An isoleucine in a surface loop was the most distinctive residue of this site, because it offered a binder both a hydrophobic side chain to pack against and a backbone to hydrogen-bond with. It belonged to the target, a Clp protease N-terminal domain-containing protein from Actinocrinis sp., and the binder was a nanobody. All the structures were computed, as was each verdict on whether a change strengthened, weakened or maintained binding; nothing was measured.

Target sequence: MSASEEARTLRHDYLGTEHFLLALIRDDQSTAGRMLNALGIAPATVRRDIEQAVPAGNVAETSGHLPFAPAAKQVLELTLREAARLNSPYIGSGHVLLGLVREGHGPGARVLSALGVDLARARNAERLVREGDGGQPQA

Starting nanobody: QVQLQESGGGLVQAGGSLRLSCAASGSSITLAQVGWYRQAPGKQRELVAVILIELGVGADSVKGRFTISRDNAKNTVYLQMDSLRPEDTAVYYCNARPEVFSDDSYWGQGTQVTVSS

Structure prediction before any mutation:
């Protein structure tokens, strides 16, 4: 699953924070999916709210790389900072979700904020998932 | 089957530069995440720099000195290391993931970088 696939489905010619969030909600077994579950947030609610906030485009089929919106570039930078803060040996979906929340301005962050997610809650959810209190097998 | 091969390590004086390469072979290399990690003896492996899709960022410990880049035509990711210090001495590994969100990843064998004072 990828953010590019989500952007193409919506007929957009860019990669935005909304597409990152749509990609994250597709796998409820990923770290990000389990964080959203711990926060009480249903994937269908996120998809509905994104589609209401960000209209579908009308761009013809694109191939290759889509340019990043500025907020999406920021999300990726903050993803790296969150992974570093946690001394993570890799970059995973949970760090992307933290980066989305920390970024704060793009459509992805605004949808999460409207659903009651702030950075403190998201970081707490990450800690709970990492510590394994949800019971899903790790690796 | 993806295989990663690091190259470009070696002995260099402090203040010098090296460029590491991570060449991928096997299946498709359209990888959403490629990163460089390093491990000094007795230390934990740490992230040095990563490229997510087309955006490269270095860790704070190497900020401003190391630059990650990719050449998709050669299926290769590079780590340009400038202003090297003795504390940069480590085995450098590349790691690649086919998707940013994937738990599946591939590690290279590592290349030794030694920075003499």
């Amino acid at each position: 699953m990828s953010a590019s696939e989500e952007a193409r489905t919506l007929r957009h010619d860019y990669l935005g924070t909304e597409h990152f969030l749509l990609a994250l909600i597709r796998d409820d077994q990923s770290t990000a999916g389990r964080m959203l579950n711990a926060l009480g947030i249903a994937p269908a609610t996120v998809r509905r709210d994104i589609e209401q906030a960000v209209p579908a485009g009308n761009v013809a089929e694109t191939s290759g790389h889509l340019p990043f919106a500025p907020a999406a570039k920021q999300v990726l930078e903050l993803t790296l900072r969150e992974a570093a803060r946690l001394n993570s040996p890799y970059i995973g979906s949970g760090h992307v979700l933290l980066g989305l929340v920390r970024e704060g301005h793009g459509p992805g962050a605004r949808v999460l904020s409207a659903l009651g997610v702030d950075l403190a809650r998201a970081r707490n959810a990450e800690r709970l998932v990492r510590e394994g209190d949800g019971g899903q097998p790790q690796a | 089957q993806v295989q990663l091969q690091e190259s470009g390590g070696g002995l260099v004086q402090a203040g010098g530069s090296l460029r590491l390469s991570c060449a991928a072979s096997g299946s498709s290399i359209t990888l959403a995440q490629v990163g460089w990690y390093r491990q000094a003896p007795g230390k934990q492996r740490e992230l040095v720099a990563v490229i997510l899709i087309e955006l490269g960022v270095g860790a704070d410990s190497v900020k401003g000195r190391f630059t990650i880049s990719r050449d998709n035509a050669k299926n290769t990711v590079y780590l340009q290391m400038d202003s090297l210090r003795p504390e940069d001495t480590a085995v450098y590994y590349c790691n690649a993931r086919p998707e940013v969100f994937s738990d599946d990843s591939y590690w290279g064998q590592g290349t030794q970088v030694t920075v003499s004072s």

Residues are numbered sequentially along each chain, not by an antibody scheme. The isoleucine was the target's Ile91. At the start, the nanobody's framework and CDR1 met that loop, CDR2 lay across the target's Phe68, Leu76 and Leu80, and CDR3 placed Phe101 against the target's Ala23, Leu24 and Val96. Each variant was built on and compared with the best design so far, called the template.

## Position 105

S105Q replaced a CDR3 serine that had no lasting contact with the target. It was computed to be neutral, so the template stayed. The glutamine reached the target's Tyr90, but that contact apparently added little.

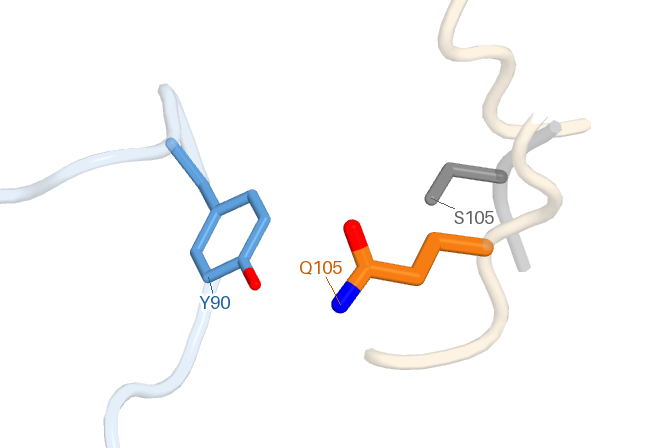
S105Q beside target Tyr90, with the old side chain gray, the new one orange and target residues blue. The close-ups each come from a single predicted structure, whose polar contacts are dashed; the text follows the consensus of the predictions, so the two can differ.

## Position 53

In CDR2, I53N changed an isoleucine that rested on the target's Phe68. The result was a predicted gain, and this variant became the template. Asparagine kept Phe68 and also met the target's His65, while the binder's Leu52 picked up Phe68. A polar amide may suit a spot bordered by histidine better than a hydrocarbon does.

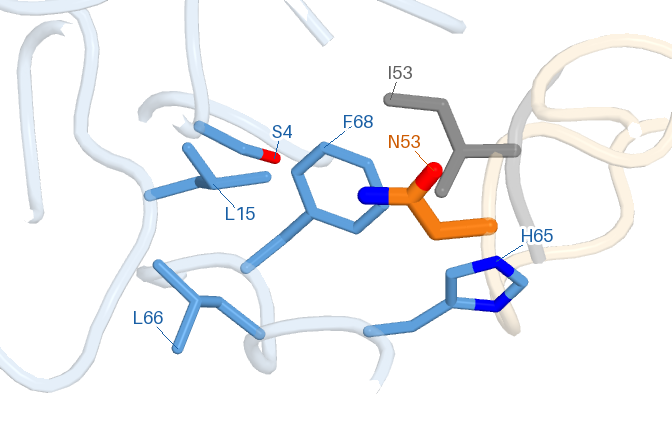
I53N with target His65 and Phe68.

## Position 100

V100S altered a CDR3 valine that only grazed the target's Met1. Predicted binding was essentially unchanged, and the mutation was left behind. Serine merely brushed the target's Ser2, so one marginal contact seemed to have replaced another.

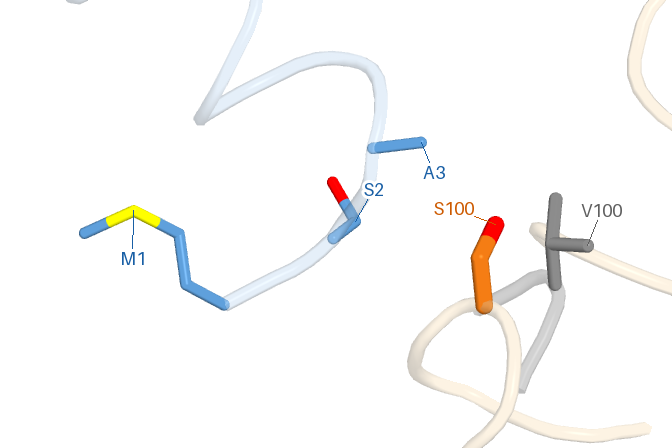
V100S near target Met1, Ser2 and Ala3.

## Position 99

Next door, the binder's Glu99 lay against the target's Met1 and hydrogen-bonded to its Ser2. E99Y brought neither a predicted gain nor a loss, and was not kept. Tyrosine hardly reached Ser2, suggesting that the glutamate's contacts had been worth little.

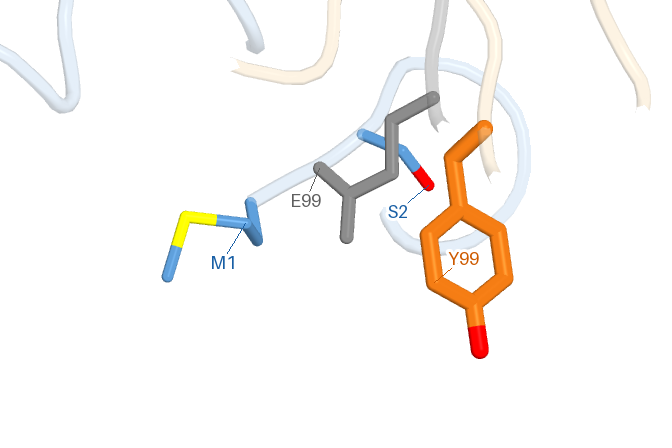
E99Y with target Met1 and Ser2.

## Positions 50, 97 and 100

V50I+R97K+V100L combined mutations in CDR2 and CDR3. Val50 had sat against the target's Leu80 and Ile91, Arg97 had skimmed its Tyr90 and Ile91, and Val100 had skimmed its Met1. The set was computed to be favorable and became the template.

Ile50 retained only Leu80, Lys97 hydrogen-bonded to the Ile91 backbone, and Leu100 reached the target's Phe68. Either the hydrogen bond or the added hydrophobic packing could have helped, but no mutation could be credited alone.

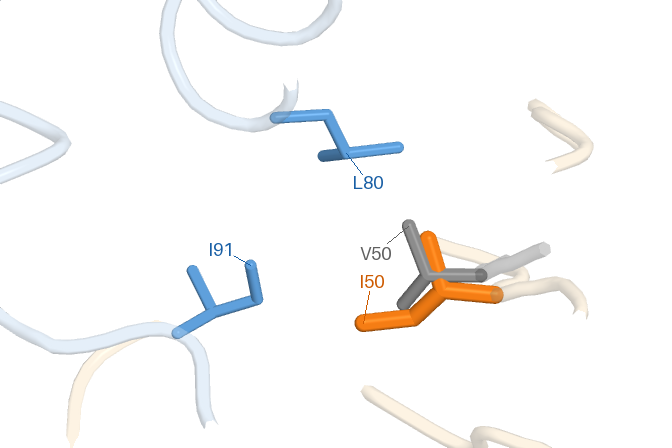
V50I with target Leu80 and Ile91.

## Position 52

L52V shortened a CDR2 leucine that leaned on the target's Leu76. The computed effect was neutral, and leucine stayed. Valine touched both Leu76 and Phe68 of the target, but the binder's Lys97 lost its hydrogen bond and Leu100 left Phe68, so the changes may have canceled out.

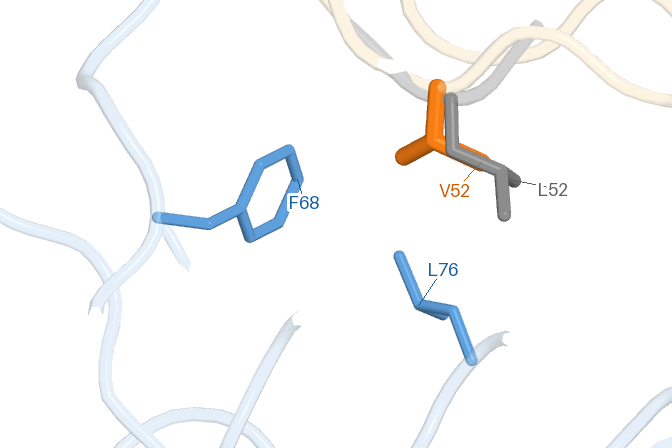
L52V with target Phe68 and Leu76.

## Position 100 again

The binder's Leu100 lay on the target's Phe68, and L100M swapped it for an unbranched chain. A predicted gain made this the new template. Methionine kept the same partner, while framework Tyr37 and Arg45 gained hydrogen bonds to the target backbone at Ile91 and Pro89, respectively. The flexible side chain perhaps let the whole nanobody settle more closely.

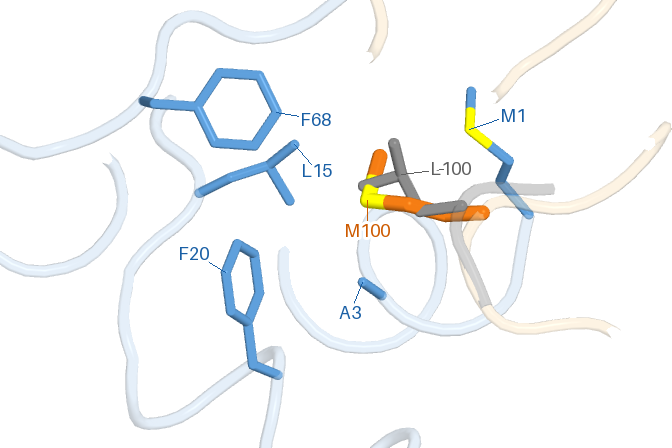
L100M among target Met1, Phe20 and Phe68.

## Position 53 again

N53P put proline in place of the asparagine that touched the target's His65 and Phe68. This was computed to be unfavorable and was dropped. Proline held only His65; the binder's Met100 also left Phe68, and its Glu54 lost a hydrogen bond to His65. Proline restricts the backbone and cannot donate a hydrogen bond, which may have unsettled CDR2.

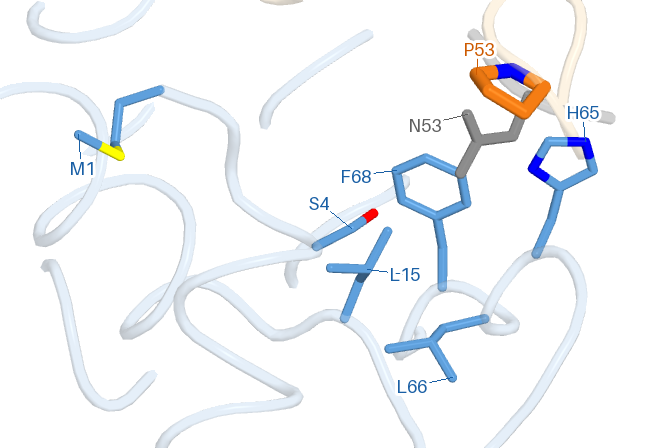
N53P with target His65 and Phe68.

## Positions 30, 32 and 52

T30L+A32S+L52K changed two CDR1 residues and one in CDR2. Thr30 had just reached the target's His65, Ala32 had no stable partner, and Leu52 had rested on the target's Phe68 and Leu76. A large predicted loss followed, so the template stood.

Neither new CDR1 residue held a contact, while lysine still lay against Phe68 and Leu76. Burying a charge on that hydrophobic patch was a plausible cause, though the mutations were not tested separately.

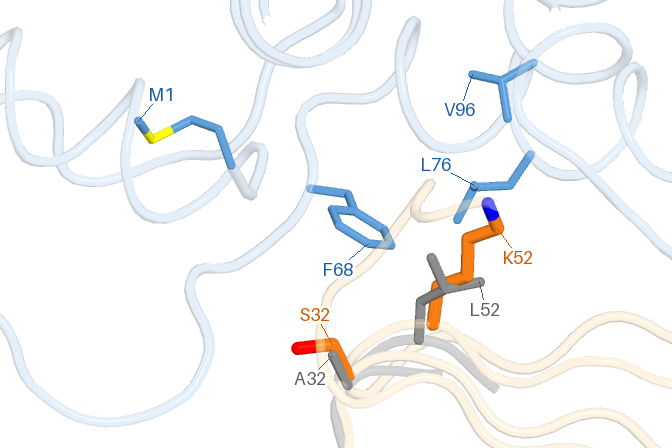
L52K+A32S with target Met1, Phe68 and Leu76.

## An aromatic ring at 52

L52F enlarged the same leucine, which covered the target's Phe68 and Leu76. The variant was computed to be favorable and took over as template. Phenylalanine kept both partners and extended to the target's Leu80, and the binder's Ile50 regained Ile91. The broad ring probably filled this hydrophobic surface more completely than leucine or valine had.

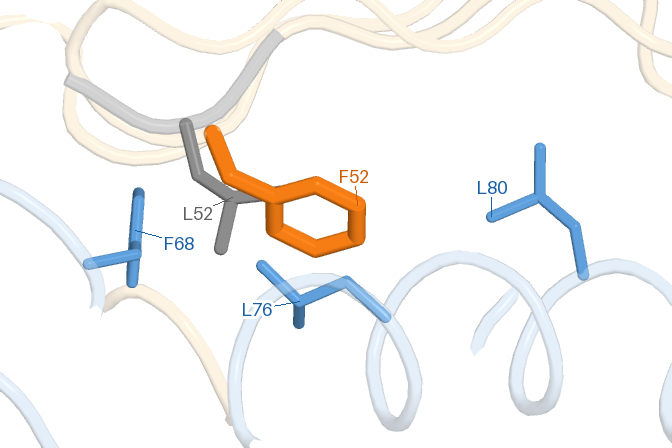
L52F with target Phe68, Leu76 and Leu80.

## Positions 99 and 102

In CDR3, E99D+S102N replaced a glutamate that by now only brushed the target's Met1 and Ser2, and a serine with no regular partner. The pair gave a predicted gain and was carried forward.

Asp99 packed against both terminal residues and hydrogen-bonded to the side chain and backbone of Ser2, while Asn102 met the target's Asp27. The shorter acid may have been better placed to hold the N-terminus, although Asn102 could also have contributed.

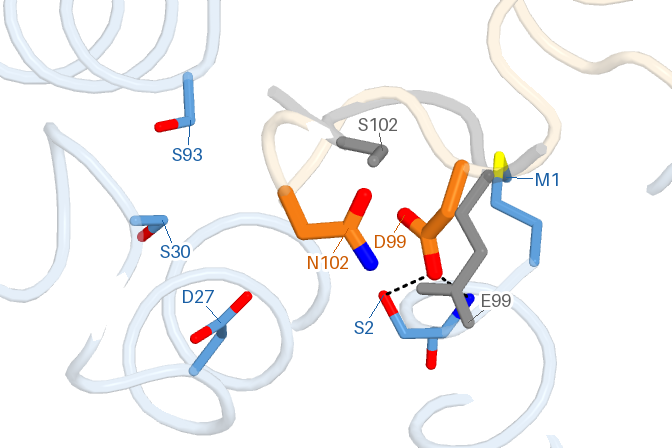
E99D+S102N with target Met1, Ser2 and Asp27.

## Positions 52 and 99

F52V+D99L replaced the ring spanning the target's Phe68, Leu76 and Leu80, along with the aspartate bonded to its Ser2. It was computed to be strongly unfavorable and was discarded. Valine fell short of Leu80, leucine scarcely touched Ser2, and hydrogen bonds to the target's Pro89 and Ile91 were lost too. Reduced packing and missing polar anchors may both have mattered.

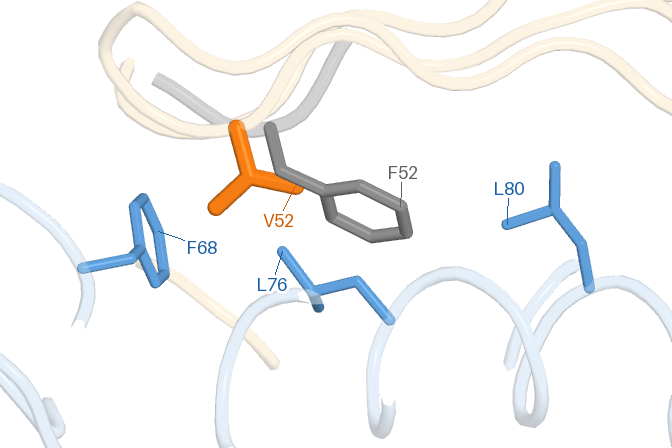
F52V with target Phe68, Leu76 and Leu80.

## Positions 53, 99 and 105

Before N53D+D99M+S105T, the binder's Asn53 hydrogen-bonded to the target's His65 and touched its Phe68, Asp99 held Met1 and Ser2, and Ser105 was free. The predicted loss was large, and none of the mutations was kept.

Asp53 retained His65 but not Phe68, Met99 touched only Met1, and Thr105 grazed the target's Ala139. As in the previous variant, the Ser2 hydrogen bonds had gone, making them a suspect, but the new charge near Phe68 might also have been costly.

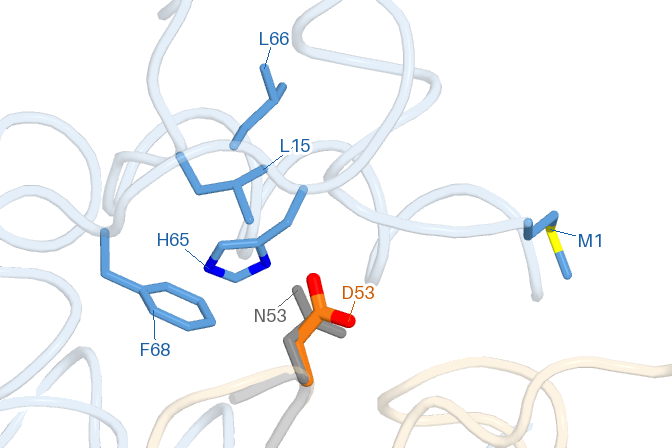
N53D with target His65 and Phe68.

## Position 30

T30S removed a methyl group from a CDR1 threonine in glancing contact with the target's His65. The prediction showed no real change, and threonine remained. Serine made the same faint contact, as might be expected at the rim of an interface.

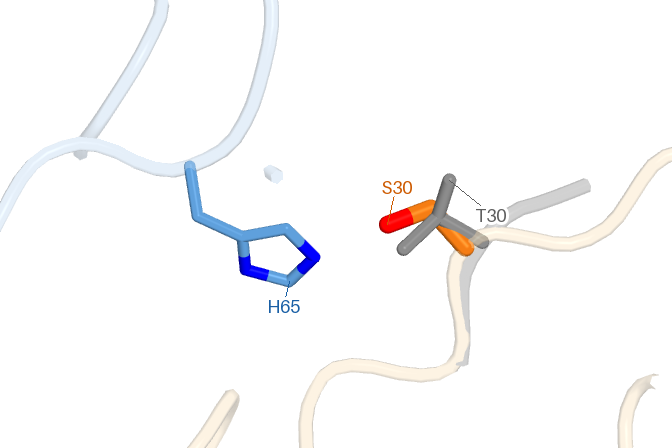
T30S near target His65.

## Position 105 again

S105Q was tried on the current template, where the serine still had no steady partner. Once more it was computed to be neutral and was not adopted. Glutamine skimmed the target's Tyr90, and framework Trp107 came to rest on that ring, evidently to little effect.

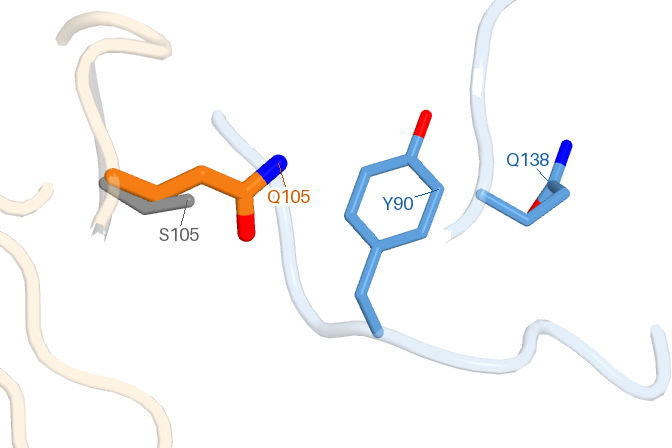
S105Q with target Tyr90 and Gln138.

## Position 97

K97M took the charge off a CDR3 lysine that lightly touched the target's Ile91, Gly92 and Ser93. The outcome was a predicted loss, so lysine stayed. Methionine only brushed Ile91, and the binder's Gln33 lost its hydrogen bond to that residue's backbone. The amine may have supported the polar arrangement around this loop despite its slight direct contact.

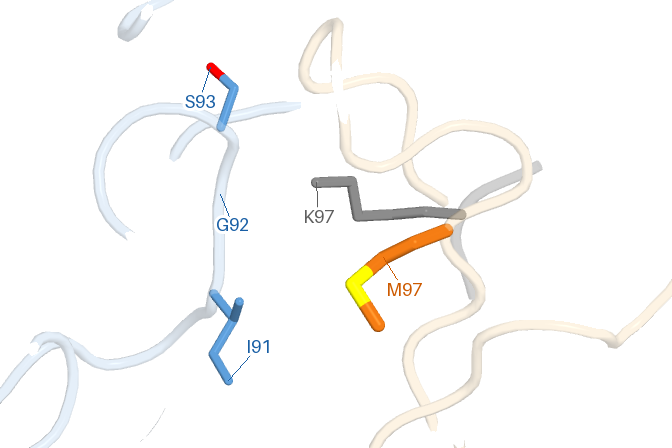
K97M with target Ile91, Gly92 and Ser93.

## Position 33

In CDR1, Gln33 hydrogen-bonded to the backbone of the target's Ile91. Q33N, which shortened it by one methylene, was computed to be unfavorable and was set aside. Asparagine lost the bond and only grazed the target's Met1, while the binder's Phe52 slipped off Leu80. The amide apparently needed glutamine's length to reach the loop.

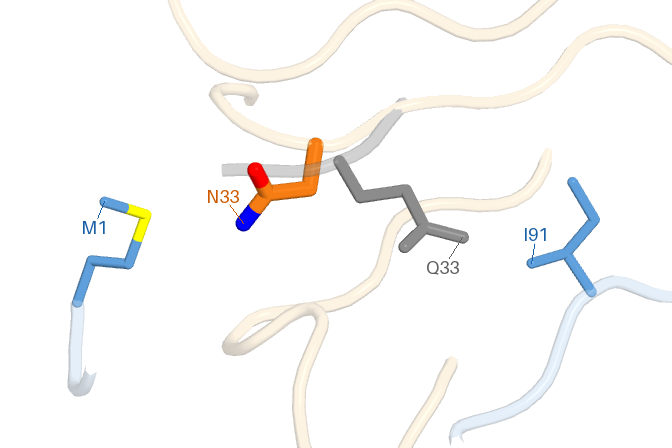
Q33N with target Met1 and Ile91.

## Position 57

V57L lengthened a CDR2 valine that rested on the target's Leu80. It produced a predicted gain and became the template. Leucine kept Leu80 and added the target's Leu76 and Glu77, probably extending the hydrophobic cover along that helix.

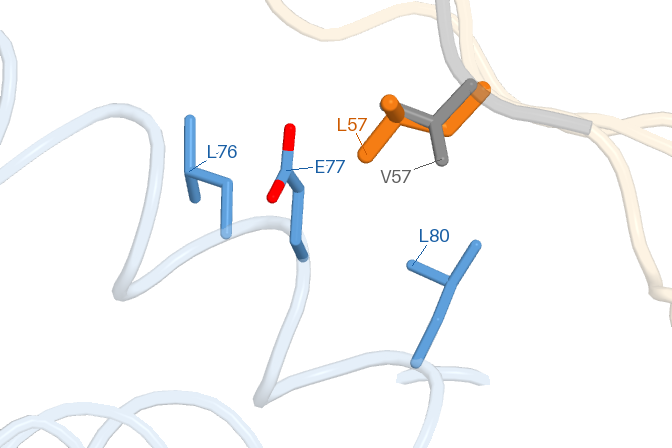
V57L with target Leu76, Glu77 and Leu80.

## What the predictions favored

The V57L variant was the best design overall, with a confidently modelled interface and a large predicted gain over the start. It carried V50I+L52F+I53N+V57L+R97K+E99D+V100M+S102N.

Final nanobody: QVQLQESGGGLVQAGGSLRLSCAASGSSITLAQVGWYRQAPGKQRELVAIIFNELGLGADSVKGRFTISRDNAKNTVYLQMDSLRPEDTAVYYCNAKPDMFNDDSYWGQGTQVTVSS

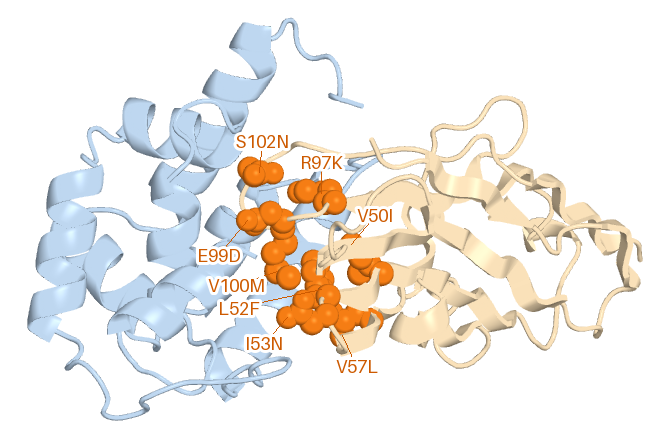
The final complex, with the target pale blue, the binder pale orange and side chains that differ from the start as orange spheres.

The predictions favored generous hydrophobic cover of the target's Phe68, Leu76 and Leu80, supplied by the binder's Ile50, Phe52, Leu55 and Leu57, with a neutral amide at 53 beside it. In CDR3 they favored flexible methionine at 100. The binder's Phe101, never varied, occupied a second hydrophobic patch around the target's Phe20, Ala23, Leu24 and Val96.

Polar groups were favored where the target exposed backbone. The binder's Gln33, Tyr37 and Arg45 bonded to the loop from Pro89 to Ile91, with Lys97 nearby. Its Asp99 held the target's Ser2, and its unvaried Asp103 bonded to the target's Thr31 and Ser93. The mutations tried singly at binder positions 30 and 105 made little computed difference.

The predictions argued against proline at binder position 53, a shorter amide at 33 and methionine in place of lysine at 97. Less certainly, since these came only in combinations, they also argued against a charge at 52 or 53 and against trading Asp99 for a hydrophobic side chain.